The target is the 2'-5' RNA ligase from Actinomycetes.

Target sequence: MTADAPRTRSHWWPRPGWHPGRDVYTWHITFDDAPELHRLAEQYQTQLRPLSGLNLVPIEWLHLTVQGVGFADEVSDDALHAVTASVQKSVRTLGAFPATFDAPVIFDEAIVLPPTPVEPFQDLLTAIRSGIADALGPDSVQTGPEQARGFRPHVSLAYSSGEHDSAPYRQALDAADAEPATVQISAPALIRQERLLAPEWLYRWTTEARAPLAA

Starting binder sequence: MTELEKKVVKLYKKKKISDEDIEIFLVGFREHKKEYKEQGDEGMNFDKFSPKDIFDFYVFGRYI

Modelled complex:
Amino acid sequence: MTADAPRTRSHWWPRPGWHPGRDVYTWHITFDDAPELHRLAEQYQTQLRPLSGLNLVPIEWLHLTVQGVGFADEVSDDALHAVTASVQKSVRTLGAFPATFDAPVIFDEAIVLPPTPVEPFQDLLTAIRSGIADALGPDSVQTGPEQARGFRPHVSLAYSSGEHDSAPYRQALDAADAEPATVQISAPALIRQERLLAPEWLYRWTTEARAPLAA
Amino acid sequence: MTELEKKVVKLYKKKKISDEDIEIFLVGFREHKKEYKEQGDEGMNFDKFSPKDIFDFYVFGRYI
């Protein structure tokens, strides 16, 4: 289905209105205890490490982004608590579900592992968006990426740091002798995300709350 | 500026985004539209996006 981008571009382009220290609240899946996924990511990252133009995502910062909430300086403590409670209520109707990660895909700004099946992630996105809309109003829900190619859940292995042909990256990925990883998706996290440019070139976060799915 | 660009710029100004960042947005947006059109990428037809969708796409990221 998804073909590799023929060339990369830097993921670290200037975002209007963002600056160092301007954190965002977002709903993620985190992978604190996902040894199969950690192994799979390490298998691909080992093949990528000698190549230039990539910022590998540290294992402790692997994540799957579901839905942003907003800049931390624009979401009051009361608003954050309302979003948390509303999303917790909304997702309780969804069951925890298994997801399988396997073959990587090269996006124009990142090398990623997409999960299968996608449908439970779409259900999760819908429920989280309903919770945010109920707490903060429908105009508060961020929609840009989904209006483009639809929701494409993924775990980034690496962010691109510049313009390069993707073929050498694909060759390296194909050389990995990797096996699929299965993860149980059970409790999305509301996180306060820090975007770090040089020298870290990564995202890291603190966890504010979790929204457990039904067991 | 196109009418869509004017509307997005209004949203940036409401959020007190600097003239420098707005110019960076305009240059990048026009380059992306050209590239996606040349590639025939129907999913990236920005004419179908609302001004808010464009704002969210560029401010909050495209592949985090």

All structures and effects on binding are computed, not measured, with each outcome reflecting how a structure prediction model scores the interface.

Step 1 makes E35→W + Y63→D, and the result is superior to the starting binder by the score. In binder helix 2, E35 forms a salt bridge with target R9, whereas W35 spreads its ring over target R7, T8, R9 and E163 and hydrogen-bonds to D108. Near the binder's C-terminus, Y63 lies against target F107 and E109 and hydrogen-bonds to R152, while D63 only grazes a group of target residues that includes H11 and H154. The broad tryptophan contact is the likelier source of the gain, although the two changes are not tested separately. Both pass into the running best.

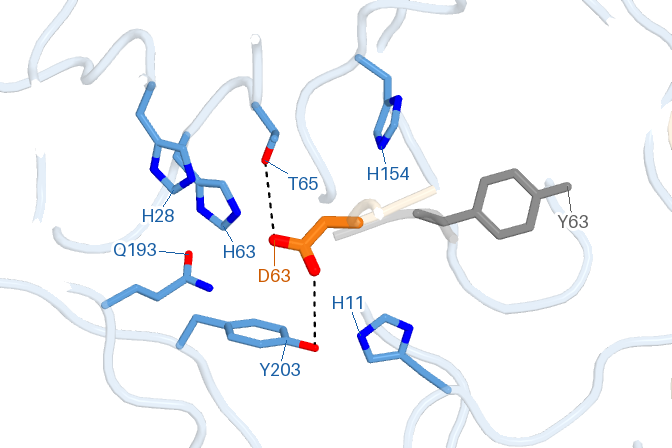
Binder Y63→D near target H11, H63, T65 and H154, with the old side chain in gray, the new one in orange and target residues in blue. Throughout, dashed lines are the polar contacts of just the one model drawn; only those that persist from model to model count as bonds in the text.

Step 2, F49→L, is superior by the score and is carried forward. In a binder loop, F49 rests on target P145 and A148, and L49 keeps both contacts while adding Q147. Nearby, binder K52 and D56 come to pack against target D139 and T143, respectively. The smaller, branched side chain may fit more closely against the end of this short target helix.

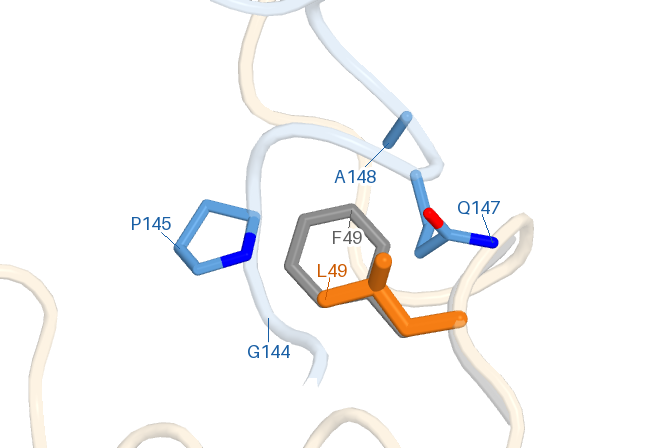
Binder F49→L beside target G144, P145, Q147 and A148.

In step 3, Y12→F + G43→E scores about level with the running best and is not kept. Either ring at binder position 12, in helix 1, lies on target P16, which suggests that the hydroxyl adds little. Binder loop residue 43 only skims target A148 and R149 in both forms, and the new carboxylate makes no salt bridge with the arginine.

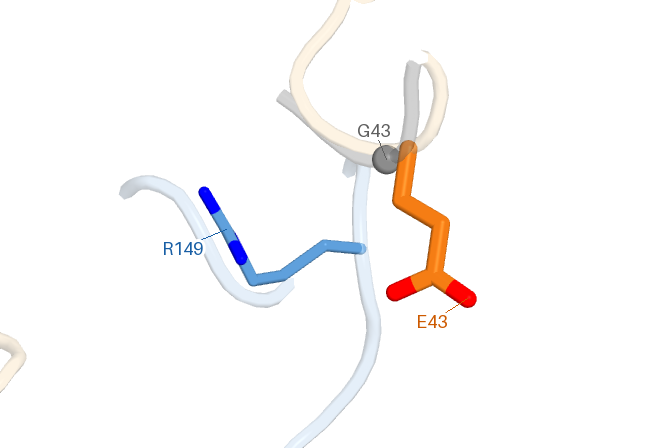
Binder G43→E beside target R149.

Step 4 combines I17→Y + G28→Q + K52→M + Y58→F and is superior by the score, becoming the running best. Two binder positions without a steady partner acquire one: Y17, in a loop, meets target G17, and Q28, in helix 2, meets target W13 and P14. In helix 3, F58 retains the tyrosine's packing on target W13 and P16 and adds a backbone hydrogen bond to R15. M52 gives up the lysine's contacts with target D139 and V141. Fuller coverage of the target loop from W13 to G17 plausibly outweighs that loss, but no single change can be credited.

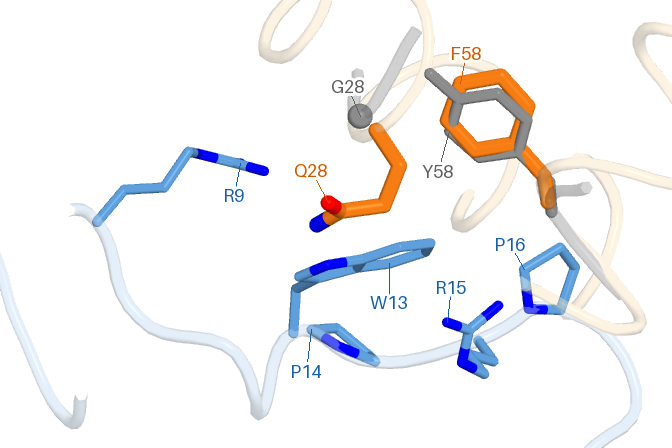
Binder Y58→F and G28→Q with target R9, W13, P14, R15 and P16.

Step 5, L49→M, leaves the score essentially unchanged, so L49 stays. The leucine sits against target Q147 and A148, while methionine only brushes these residues and G144. A backbone hydrogen bond appears between binder V59 and target W18, and may offset the looser fit.

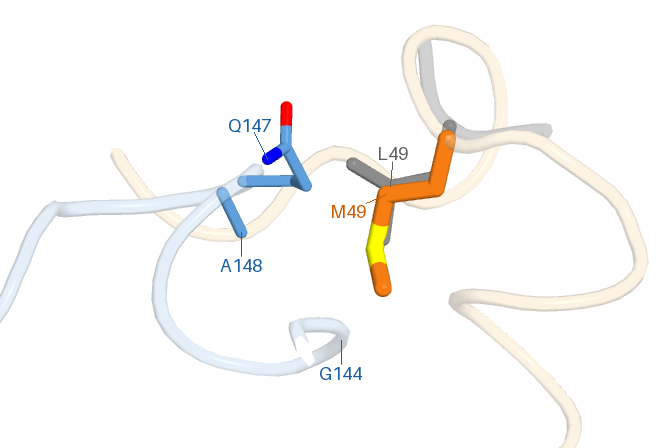
Binder L49→M near target G144, Q147 and A148.

With D63→V, step 6 is comparable to the running best, which is retained. In the model of that design, binder D63 now lies against target F107 and forms a salt bridge with R152. Valine loses both and makes only glancing contact with target H154, while binder R62 gains a salt bridge to target E146. Either the aspartate's ion pair contributes little or the new one compensates for it.

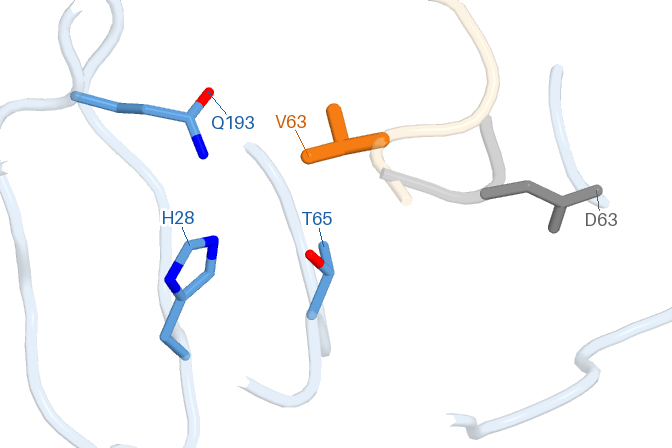
Binder D63→V, with the old binder laid onto the new pose, near target H28, T65 and Q193.

Step 7 tests Q39→I, which is neither superior nor inferior by the score. Binder Q39, in helix 2, is at the edge of contact with target P6 and R7. Isoleucine settles against P6, and binder Y17 also reaches target P16. Nonpolar contact so near the target's N-terminus appears to be worth little, and the change is dropped.

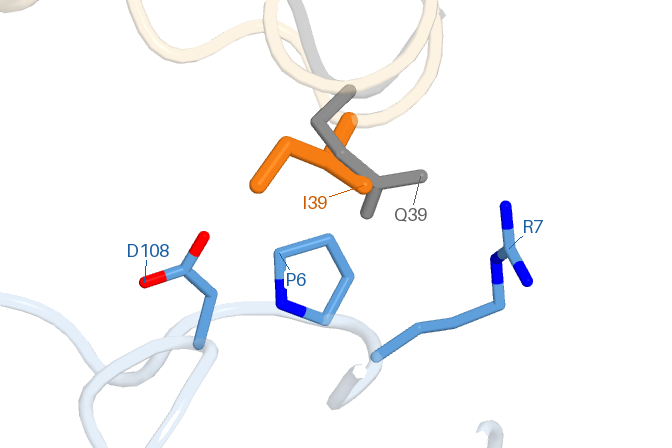
Binder Q39→I with target P6, R7 and D108.

G43→A, in step 8, makes no appreciable difference to the score. Like glycine, alanine at this binder loop position scarcely reaches target A148 and R149. The added methyl group finds no firm contact, and G43 remains.

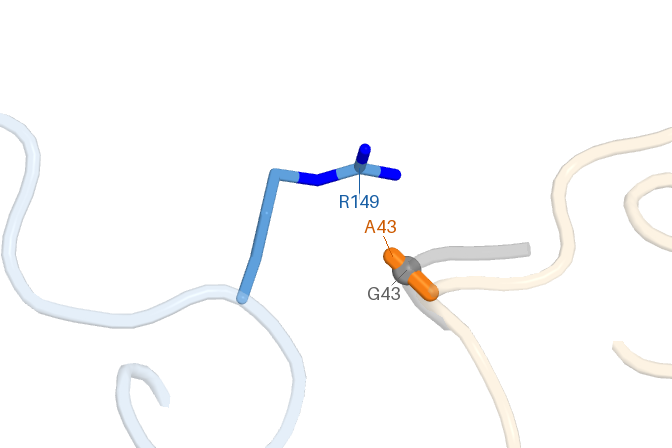
Binder G43→A beside target R149.

Step 9 introduces Y17→V + D41→E + D53→L + F58→R and is far inferior by the score. In the running best, binder Y17 touches target G17, binder D41 pairs with target R149, binder D53 lies against target G144 and Q147, and binder F58 covers target W13 and P16. The variant cannot be placed on the target with confidence, so its contacts are unknown. Putting a charged arginine on a largely nonpolar patch next to target R15 is one plausible cause, but any of the changes may contribute. None is kept.

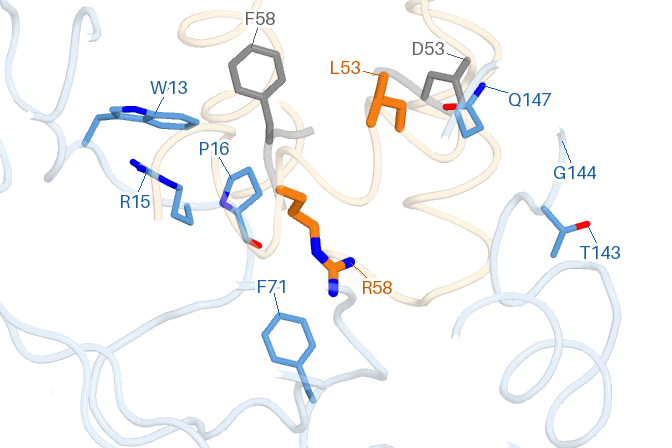
Binder F58→R and D53→L with target W13, R15, P16, G144 and Q147.

In step 10, D56→N + R62→G is on a par with the running best and is not adopted. Binder residue 56, in helix 3, contacts target Q142 as either acid or amide. Binder R62 packs against target P145 and hydrogen-bonds to its backbone, but also sits close to the like charges of target R149 and R152. Glycine removes all of these and only grazes target R15, so lost contact and relieved repulsion may roughly cancel.

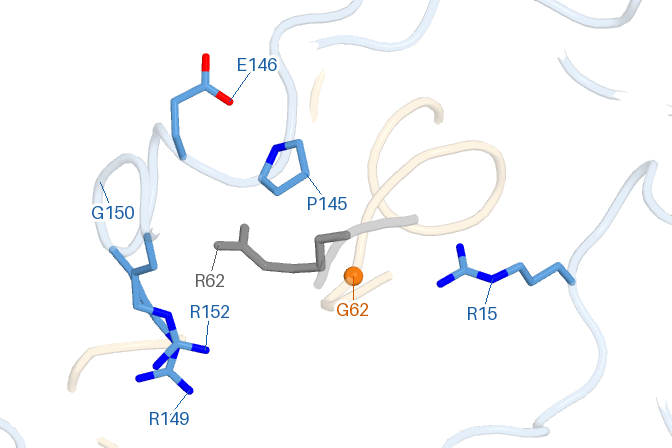
Binder R62→G with target R15, P145, R149 and R152.

The score is again about the same for step 11, Y12→F + G43→A + D56→N + D63→Y. Binder F12 still lies on target P16, and A43 remains marginal. N56 keeps target Q142 and adds a hydrogen bond to the backbone of T143. The restored Y63 gives up the aspartate's contacts with target F107 and R152 and hardly reaches H154. That tyrosine can return without evident cost supports the inference that W35 matters more in step 1. The running best stands.

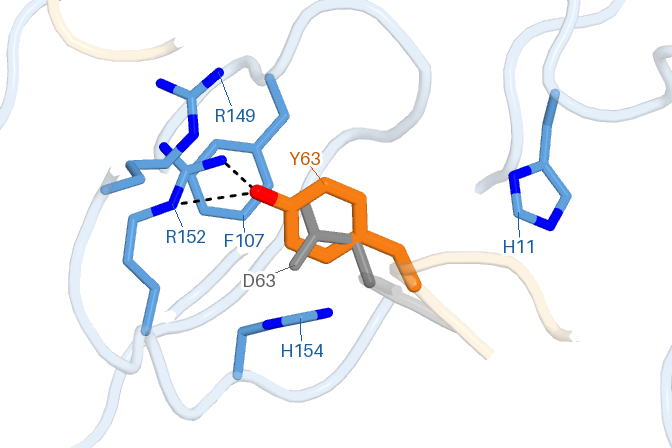
Binder D63→Y near target H11, F107, R152 and H154.

Step 12, H32→M + D56→Y, roughly ties with the running best and is set aside. In binder helix 2, methionine preserves the histidine's packing on target R9 and W13 but not its hydrogen bond to R9. Y56 contacts target Q142 just as aspartate does, so the larger ring finds no further partner. The hydrogen bond to target D108 shifts from binder W35 to binder Y36, consistent with an even exchange.

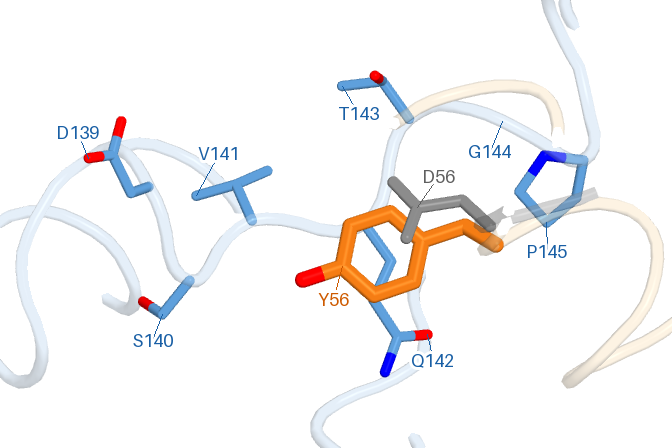
Binder D56→Y beside the target segment from D139 to P145.

For I64→N, step 13, the score shows no clear difference, and I64 is retained. The binder's terminal residue hydrogen-bonds through its backbone to target H63 and Y159 and rests on Y203. Asparagine keeps these contacts and adds hydrogen bonds to target R15 and Y203. The contacts do not explain the lack of gain, although new polar bonds often do little more than repay the cost of shedding water.

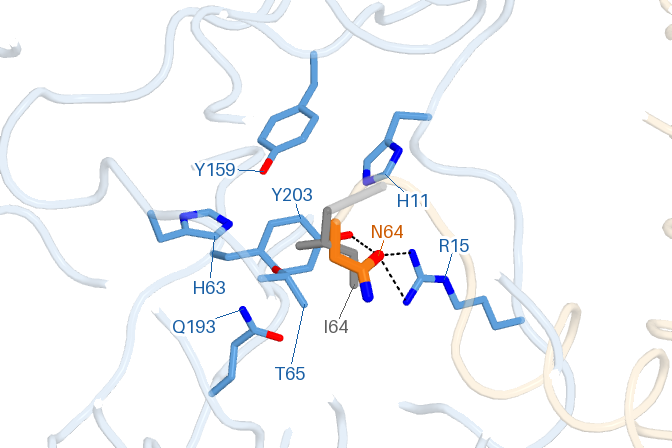
Binder I64→N with target R15, H63, Y159 and Y203.

Step 14 pairs Y12→W + F58→L and is inferior by a wide margin in the score. Binder W12 contacts target P16, as the tyrosine does. L58 keeps target W13 and the backbone hydrogen bond to R15 but no longer reaches P16, and binder D21 also loses its packing on that proline. Leucine may be too small to span W13 and P16, or the bulkier W12 may disturb the fit around the proline. Both changes are discarded.

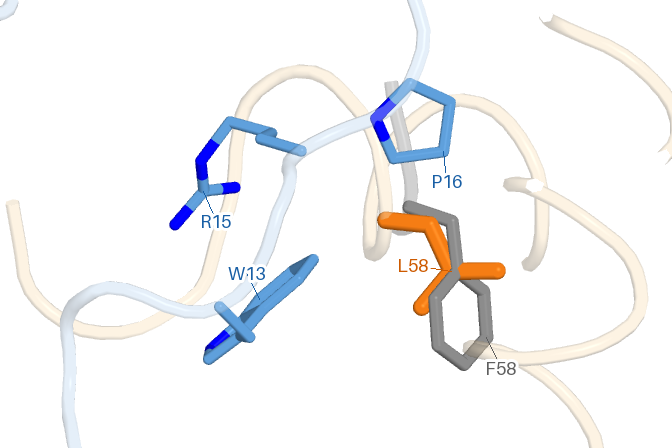
Binder F58→L against target W13, R15 and P16.

Step 15, F60→Q, is about equal to the running best by the score. In binder helix 3, F60 lies against target F71 and Q142. Glutamine loses F71, keeps Q142, and adds contact with target T143 and a backbone hydrogen bond to R15, while binder D56 gains hydrogen bonds to T143. Polar contacts thus seem able to stand in for this aromatic ring, but F60 stays.

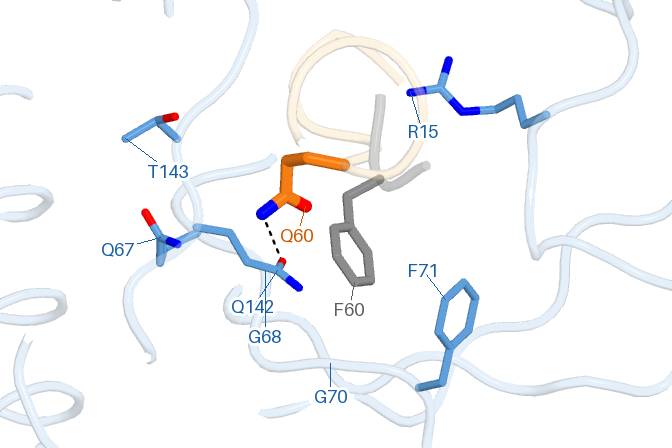
Binder F60→Q with target R15, F71, Q142 and T143.

In step 16, D41→Q + M44→Q + F58→E + D63→N is inferior by the score and is not carried forward. Binder Q41 loses the salt bridge to target R149, and Q44 trades packing on target A148 for a hydrogen bond to its backbone. E58 holds target P16 but loses W13 and the backbone bond to R15. N63 leaves target F107 and R152, and the neighbouring binder I64 loses target H63 and Y203. A carboxylate is probably a poor match for the surface that F58 covers, though the losses are too widespread to blame on one change.

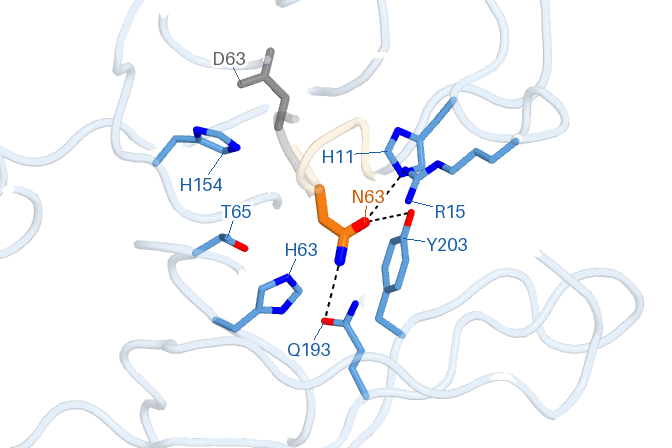
Binder D63→N near target H63, T65, H154 and Y203.

The best design overall is that of step 4, which carries I17→Y + G28→Q + E35→W + F49→L + K52→M + Y58→F + Y63→D. It is far superior to the starting binder by the score, and its interface is predicted with confidence.

Final binder sequence: MTELEKKVVKLYKKKKYSDEDIEIFLVQFREHKKWYKEQGDEGMNFDKLSPMDIFDFFVFGRDI

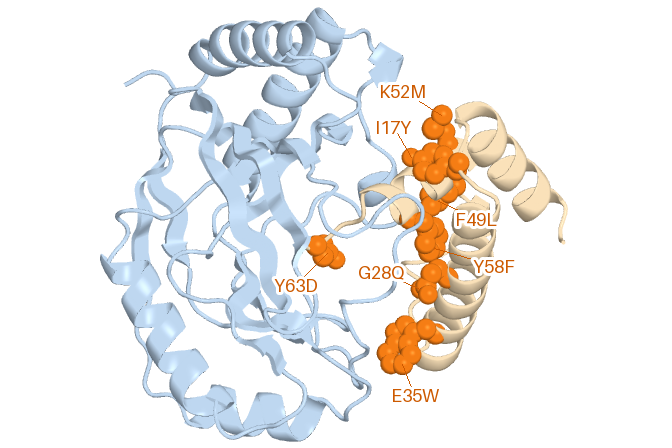
The final complex, with the target in pale blue, the binder in pale orange and side chains that differ from the start as orange spheres.

The predictions favor a binder that covers the target loop from W13 to G17, with an aromatic ring at binder position 58 spanning W13 and P16, supported by binder Y12, Y17, D21, I24, F25 and Q28. They also favor tryptophan at position 35, across target R7 to R9, and leucine at position 49, against target Q147 and A148. Only the leucine's benefit is isolated, and methionine does about as well there. Binder D41 may be worth keeping for its salt bridge to target R149, although it is never varied alone.

Binder positions 32, 39, 43, 56, 60, 62, 63 and 64 tolerate the substitutions tried, and extra contacts there bring no clear gain in predicted binding. The main thing to avoid is a charged or smaller aliphatic residue at position 58: every inferior variant lacks the ring there, though always alongside other changes. Tryptophan at position 12 warrants similar caution, and the predictions favor keeping tyrosine or phenylalanine against target P16.